# Substitutions in a nanobody modelled against CheW

The target is the chemotaxis protein CheW from Eubacteriales, an adaptor that couples bacterial chemoreceptors to the kinase CheA. The site considered here consists mostly of β-strands, with a short helical segment and some loop residues, and it mixes aliphatic side chains with polar and charged ones.

Target sequence: MAIRQFVKFTVGDAEFGVEISQVREIIKLQEMVKVPDAPAYIEGLMNLRGSVLTVYNLRKRLGMQDKEFDENCKIITVYHNDLLVGFTVDSVNEIIRIDDERIEDTPASVPNVDRKFISKVVKLDENRLMIVLDLTNVFSPDEETEIREFISKNENKVLQ

Starting nanobody: EVQLVESGGGVVQPGGSLRLSCAASGFTISPYFMAWYRQAAGIERELIASIWSDGETYYVDSVKGRFTISRDNSENTMYLQMNSLRAEDTGLYYCARFSLDGQISIYWGQGTLVTVSS

The two are predicted to dock like this:
Amino acid sequence: MAIRQFVKFTVGDAEFGVEISQVREIIKLQEMVKVPDAPAYIEGLMNLRGSVLTVYNLRKRLGMQDKEFDENCKIITVYHNDLLVGFTVDSVNEIIRIDDERIEDTPASVPNVDRKFISKVVKLDENRLMIVLDLTNVFSPDEETEIREFISKNENKVLQ
Amino acid sequence: EVQLVESGGGVVQPGGSLRLSCAASGFTISPYFMAWYRQAAGIERELIASIWSDGETYYVDSVKGRFTISRDNSENTMYLQMNSLRAEDTGLYYCARFSLDGQISIYWGQGTLVTVSS
Repeated sequence: MAIRQFVKFTVGDAEFGVEISQVREIIKLQEMVKVPDAPAYIEGLMNLRGSVLTVYNLRKRLGMQDKEFDENCKIITVYHNDLLVGFTVDSVNEIIRIDDERIEDTPASVPNVDRKFISKVVKLDENRLMIVLDLTNVFSPDEETEIREFISKNENKVLQ
Repeated sequence: EVQLVESGGGVVQPGGSLRLSCAASGFTISPYFMAWYRQAAGIERELIASIWSDGETYYVDSVKGRFTISRDNSENTMYLQMNSLRAEDTGLYYCARFSLDGQISIYWGQGTLVTVSS
């Protein structure tokens, strides 16, 4: 019997989980360098202790309605290969243990979430689902190439 | 300030054993979720073992039965006993502490290198 361990977080009205193994850091929003001509879901680039962090607005990346950041907002950071990437979320709530038997393949429809990002779902209770995301697999090879070019062009400005 | 310092890494032959230590300062380890991660060259850091505030432990399949996570509250230290080591266990080993509740954050150590080679 396998136990899966998640960080549970909120975006909009939805509860999401990411496997603890994917998470590098969970930090507060900080000053960012804006990147002209980047897709709307790229919030900017951040200097995180000498490393360049590309920050994505997860709400926008998932196709949800935009919302201004507040004091509960956090950035969940992961590696995509060797790239340090951060995703803004509305709040990070808890860590949880889930029996693997309760983790189901993605159902045919999950309201208000683009299915390409959903890995699995977990039924928290009769009326609540936690949507499991694979944050290390959100980017296509073309998108990764674009991110690397953004970093290369702006690295000196960000790290200063 | 919160600090985690890993030690006990080294070079060992296949089938050998090592015990890693994660010495904590600036906080008391007993109420925290804590974990060991490892990072092989060219891949992302992976969770391999965790110990919850109630003392329950969890392992990924690749180390289950070979590795044992534990902690000694009197020494404020978490351990990873690694037995029957294999070449694929080679990597940097990190300890991690998660915050207690509310606004989750993670504190990392600097890592200790384990090399399994014949």

Residues are numbered sequentially along each chain, not by an antibody scheme. All structures and binding effects described here are predicted by computation, and none is measured.

In the starting model, the nanobody's CDR2 faces target Ile3, Gln5 and the strand from Ile95 to Arg97. Phenylalanines from CDR1 and CDR3 meet target Ile20 and Ile95, and CDR3 also reaches target Ile26, Lys74 and Val92 to Glu94. Each variant is built on and compared with the reference, meaning the best design so far. Its substitutions are carried forward only if it becomes the new reference.

## Variant 1: W52E and E56S

What happens when CDR2 receives a glutamate at position 52 and a serine at position 56?

The pair is strongly disfavored by the calculation. In the reference, binder Trp52 hydrogen-bonds to target Gln5 and lies against it and Ile95, Ile96 and Arg97, while binder Glu56 forms a salt bridge with that arginine. The variant cannot be placed reliably, so its contacts are unknown. Losing either the broad ring or the salt bridge could contribute.

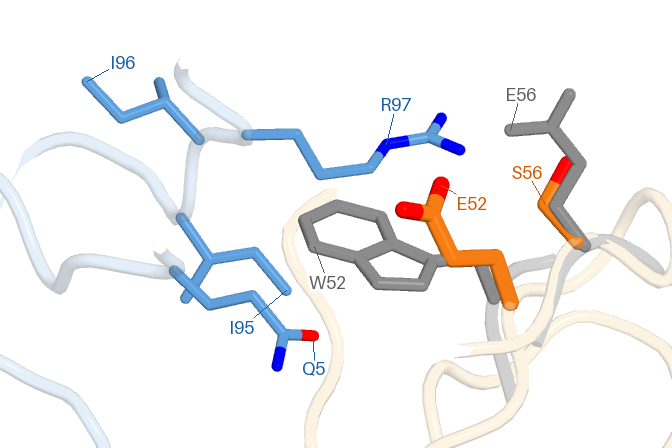
W52E and E56S are laid onto the reference pose beside target Gln5, Ile95, Ile96 and Arg97, with old side chains gray, new ones orange and target residues blue. Only one of the repeated predictions is pictured each time, with dashes for its possible hydrogen bonds; the text goes by what most predictions agree on, which may be fewer bonds.

## Variant 2: S50F

How does phenylalanine fare in place of the small CDR2 residue Ser50?

It is predicted to be highly deleterious. The serine hydrogen-bonds to target Gln5, a role that a phenyl ring cannot take over. No dependable pose emerges, but a lost polar partner and crowding by the larger side chain are both plausible causes.

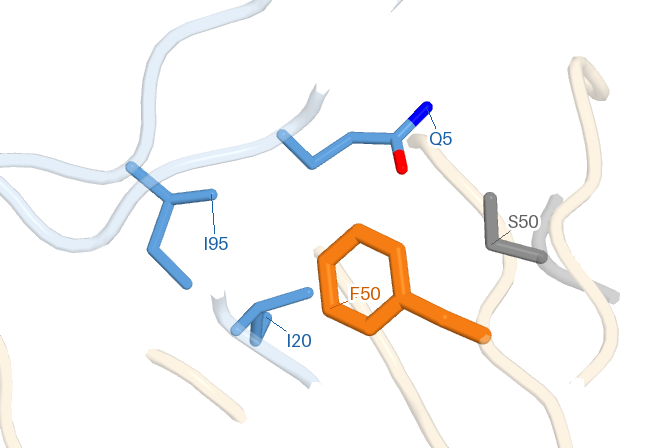
S50F is shown with target Gln5, Ile20 and Ile95.

## Variant 3: W52E

What does glutamate at binder position 52 do when Glu56 is left in place?

The predicted effect is strongly negative, and the binding geometry is uncertain. W52E is therefore enough for a large loss without E56S. Although target Arg97 offers a nearby positive charge, a carboxylate apparently cannot replace an indole that both covers the strand and hydrogen-bonds to target Gln5.

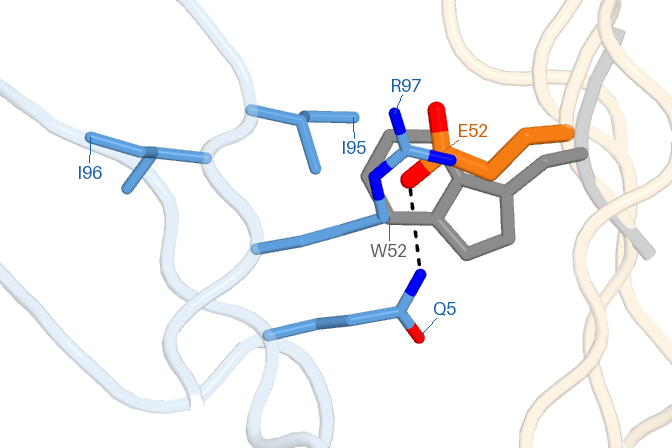
W52E is shown with target Gln5, Ile95, Ile96 and Arg97.

## Variant 4: S50R

What follows if binder Ser50 becomes a long, positively charged arginine?

The substitution is predicted to be very harmful, leaving no trustworthy pose. Arginine can donate hydrogen bonds, so that ability alone seems insufficient beside target Gln5. It shares bulk with phenylalanine, which suggests that space here is limited.

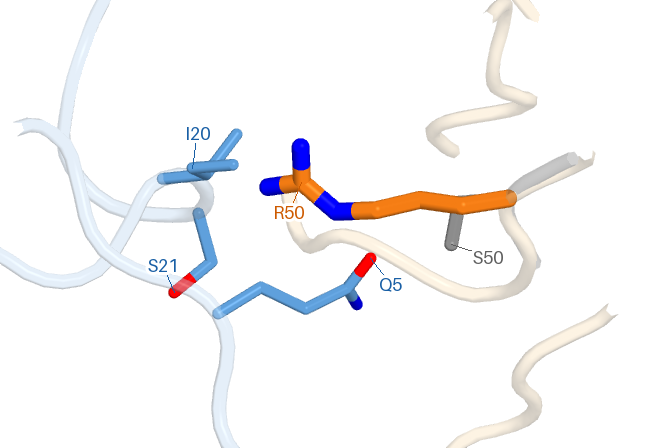
S50R is laid onto the reference pose near target Gln5, Ile20 and Ser21.

## Variant 5: F33I and Y58N

How does the design respond to isoleucine at CDR1 position 33 and asparagine at CDR2 position 58?

The modelled interface deteriorates sharply. In the reference, binder Phe33 rests on target Ile20 and Ile95. Binder Tyr58 lies across target Ile3, Gln5 and Arg97 and hydrogen-bonds to the arginine. Two smaller side chains probably cover less of this surface, but the variant has no reliable pose and the loss cannot be divided between them.

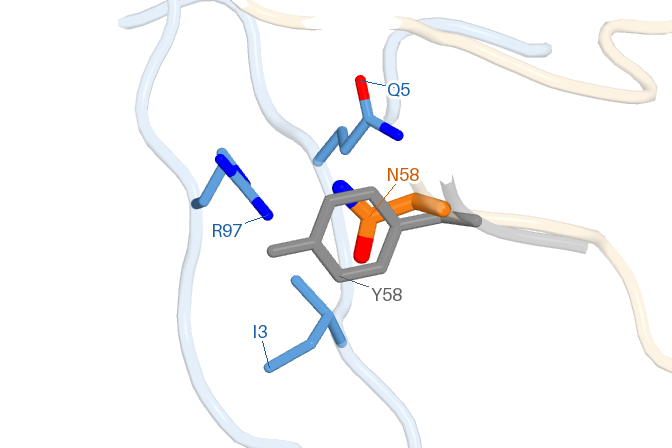
Y58N is shown with target Ile3, Gln5 and Arg97.

## Variant 6: F33T and Q103W

What comes of pairing threonine at CDR1 position 33 with tryptophan at CDR3 position 103?

The calculation strongly disfavors the combination and settles on no clear pose. Threonine offers much less nonpolar surface than phenylalanine to target Ile20 and Ile95. The other substitution removes the amide of binder Gln103, a residue that touches and hydrogen-bonds to target Lys74. Either change could account for the result.

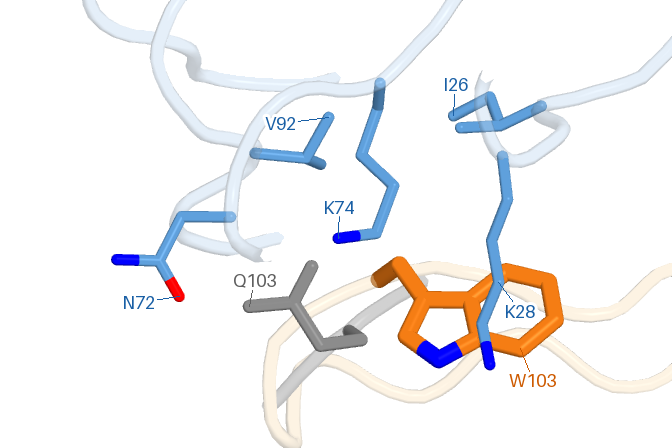
Q103W is shown with target Ile26, Lys28, Asn72, Lys74 and Val92.

## Variant 7: W52Y and I104L

What is the effect of two conservative exchanges, tyrosine for Trp52 in CDR2 and leucine for Ile104 in CDR3?

Together they are predicted to be deleterious, though less severely than the preceding variants. In the reference, binder Ile104 sits against target Ile26, Val92, Asn93 and Glu94, and binder Trp52 spans target Gln5 and Ile95 to Arg97. Tyrosine may cover the latter patch less well, but the new contacts are uncertain and this pair alone cannot separate the two effects.

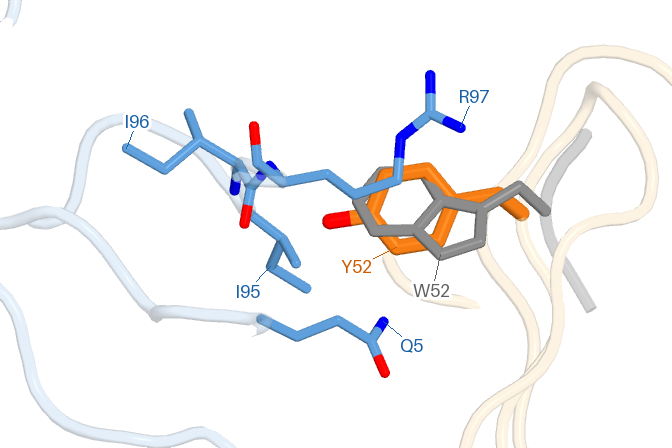
W52Y is shown with target Gln5, Ile95, Ile96 and Arg97.

## Variant 8: Y58D

How does aspartate compare with tyrosine at binder position 58?

Its predicted effect is negative. Aspartate could in principle pair with target Arg97, but no reliable pose supports this. It is probably too short to replace a ring that reaches target Ile3 and Gln5 as well as the arginine.

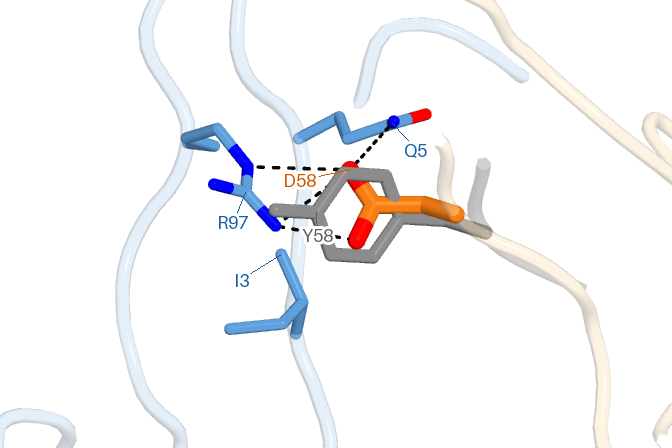
Y58D is shown with target Ile3, Gln5 and Arg97.

## Variant 9: I104L

What does leucine at CDR3 position 104 do on its own?

The modelled interface improves, and this variant becomes the reference. Leucine keeps contact with target Ile26 and Val92 but trades Asn93 and Glu94 for Val7 and Ile95. Binder Gln103 also gains a hydrogen bond to the backbone of target Val92.

Moving the side-chain branch outward seems to let leucine reach more hydrophobic neighbors. The result also points to W52Y as the source of the loss in variant 7.

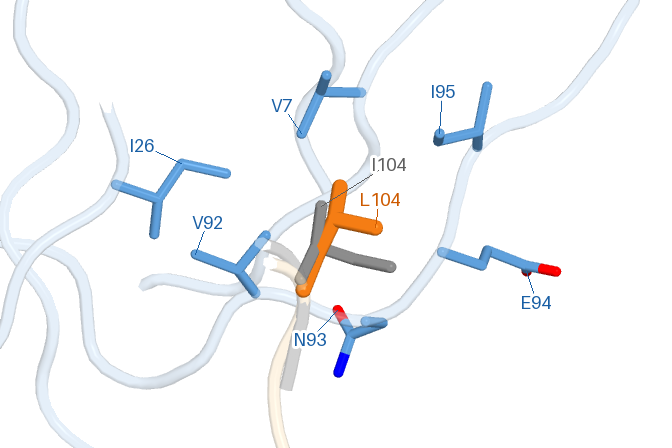
I104L is shown with target Val7, Ile26 and Val92 to Ile95.

## Variant 10: F98Y and I106L

What happens when CDR3 gains a ring hydroxyl at position 98 and a leucine at position 106?

The pair is predicted to be harmful. Binder Tyr98 meets target Ile20 and Ile95, as the phenylalanine does. Binder Leu106 rests against target Glu25, whereas Ile106 in the reference only grazes target Val23 to Glu25. The hydrogen bond from binder Gln103 to the target Val92 backbone disappears.

That lost bond, or a hydroxyl in nonpolar surroundings, may be the cost. The contacts of the substituted residues do not themselves explain it.

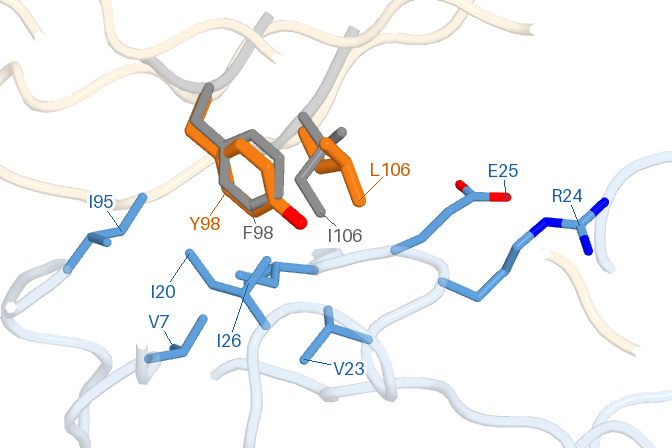
F98Y and I106L are shown with target Val7, Ile20, Val23 to Ile26 and Ile95.

## Variant 11: W52M and L100N

How do methionine at CDR2 position 52 and asparagine at CDR3 position 100 fare together?

They are heavily disfavored by the calculation, and the pose is unresolved. Binder Leu100 only brushes target Asn93 in the reference, so suspicion falls mainly on the loss of Trp52, although neither substitution is isolated. Methionine is hydrophobic but has neither the flat ring nor the indole NH to offer target Gln5.

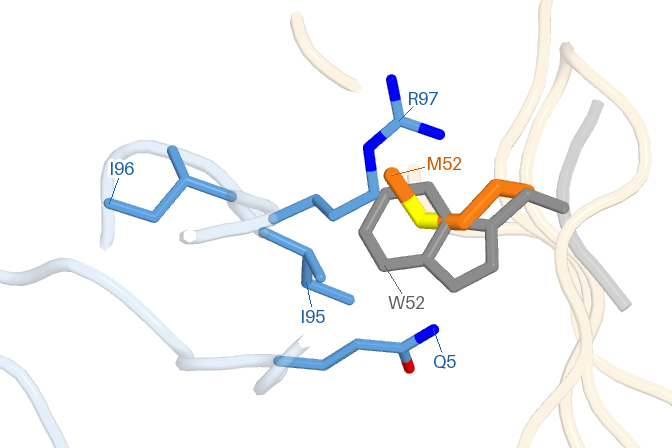
W52M is shown with target Gln5, Ile95, Ile96 and Arg97.

## Variant 12: F33V

What results from exchanging binder Phe33 for valine alone?

The modelled interface deteriorates. Phenylalanine reaches target Ile20 and Ile95, whereas valine makes no persistent contact with the target. Binder Gln103 also loses its bond to the target Val92 backbone. Position 33 appears to need reach as well as hydrophobicity, consistent with the paired variants that carry isoleucine or threonine there.

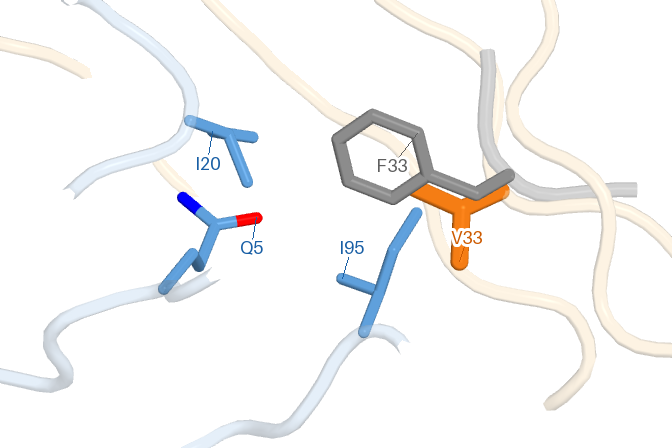
F33V is shown with target Gln5, Ile20 and Ile95.

## Variant 13: W52E

How does glutamate at position 52 behave in a binder that carries Leu104?

It is predicted to be highly deleterious here too, with no credible pose. The altered CDR3 evidently does not compensate for removing the tryptophan from target Gln5 and the strand from Ile95 to Arg97.

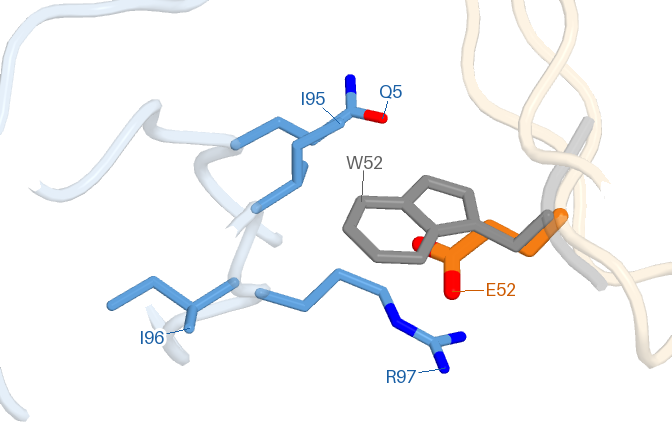
W52E is laid onto the reference pose beside target Gln5, Ile95, Ile96 and Arg97.

## Variant 14: E56D and Y58D

What happens with aspartate at both positions 56 and 58 of CDR2?

The predicted effect is strongly negative. In this reference, binder Glu56 has only marginal contact with target Arg97, while binder Tyr58 hydrogen-bonds to that arginine and lies against it, Ile3 and Gln5. Removing the ring is a likely cause, given variant 8. Shortening residue 56 or clustering acids near binder Asp54 might add to the cost, but the pose is too uncertain to tell.

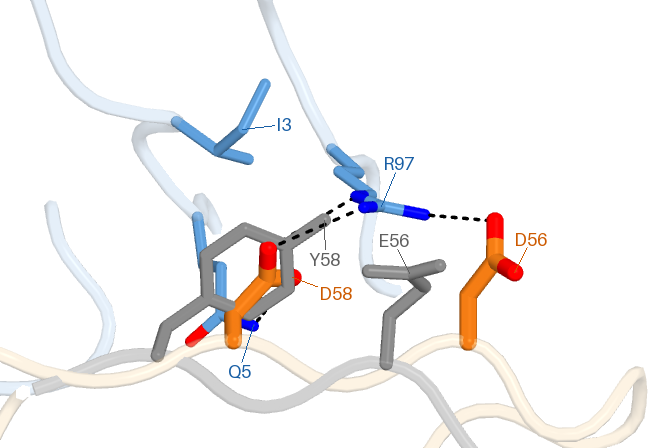
E56D and Y58D are shown with target Ile3, Gln5 and Arg97.

## Variant 15: S50N and L104I

What follows when binder Ser50 becomes asparagine and position 104 returns to isoleucine?

The pair is strongly favored by the calculation, and the variant becomes the reference. Binder Asn50 hydrogen-bonds to target Gln5, as serine does. Binder Ile104 gives up leucine's contacts with target Val7, Ile26 and Ile95, lies along Val92 to Glu94, and forms a backbone-to-backbone hydrogen bond with Val92.

The pose also shifts, changing the framework contacts. Binder Ile43 meets target Tyr79, and binder Glu44 gains a backbone hydrogen bond to target Arg24, though it approaches the like-charged target Glu25. Binder Arg45 leaves target Arg24, ending both a packing contact and a likely repulsion, and binder Leu47 leaves target Ser21.

This variant differs from the start only by S50N and ranks far above it too, which isolates asparagine as beneficial in the prediction. Its amide may reach target Gln5 in a geometry that allows the shifted pose, although the local contact alone does not explain so large a gain.

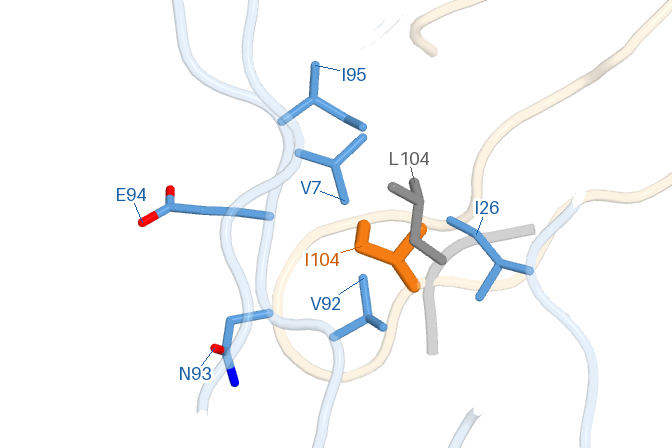
L104I is shown with target Val7, Ile26 and Val92 to Ile95.

## Variant 16: Y58L

How does a nonpolar leucine fare in place of binder Tyr58?

It is predicted to be very harmful. Leucine still touches target Ile3 and Gln5 but no longer Arg97. Farther away, binder Glu44 loses its backbone hydrogen bonds to target Arg24 and Tyr79. An aromatic ring suits the flat, charged end of an arginine, and this contact may help to steady the whole pose.

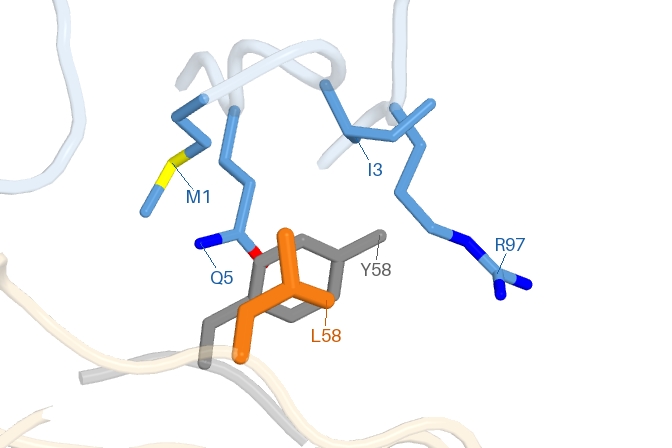
Y58L is shown with target Met1, Ile3, Gln5 and Arg97.

## The resulting design and the site's preferences

The best design overall is variant 15, the starting nanobody with S50N. It is strongly favored over the start, and its interface is modelled with confidence.

Final sequence: EVQLVESGGGVVQPGGSLRLSCAASGFTISPYFMAWYRQAAGIERELIANIWSDGETYYVDSVKGRFTISRDNSENTMYLQMNSLRAEDTGLYYCARFSLDGQISIYWGQGTLVTVSS

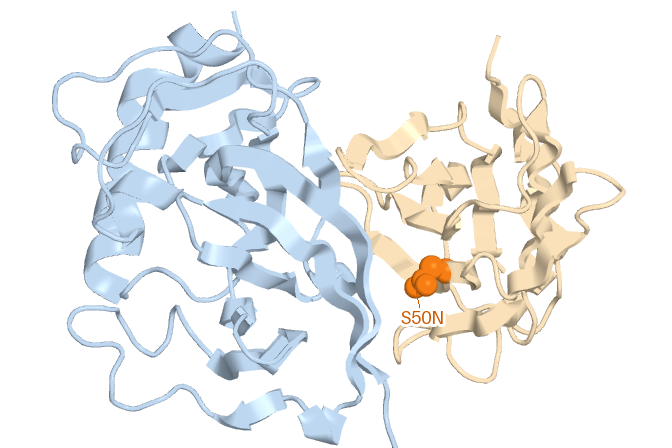
The whole final complex is shown with the target pale blue, the binder pale orange and the S50N side chain as orange spheres.

The predictions favor a binder that covers target Gln5 and the strand from Ile95 to Arg97 with aromatic CDR2 side chains. Tryptophan is preferred at binder position 52 and tyrosine at 58, and every variant that replaces either is disfavored. Binder Asp54 and Glu56 form salt bridges with target Arg97, but further acids do not stand in for the rings. At binder position 50, the calculation prefers a compact hydrogen-bonding partner for target Gln5, with asparagine ahead of serine and bulky phenylalanine or arginine far behind.

Target Ile20 and Ile95 are best served by phenylalanines at binder positions 33 and 98, although the evidence for 98 comes only from a paired substitution. Binder position 104 suits a branched aliphatic residue beside target Val92. Leucine is favored there alongside Ser50 and is untested with Asn50. The changes to avoid, according to the predictions, are shrinking the aromatic residues at 33, 52 and 58, trading the CDR2 rings for charge, and adding a large side chain at 50.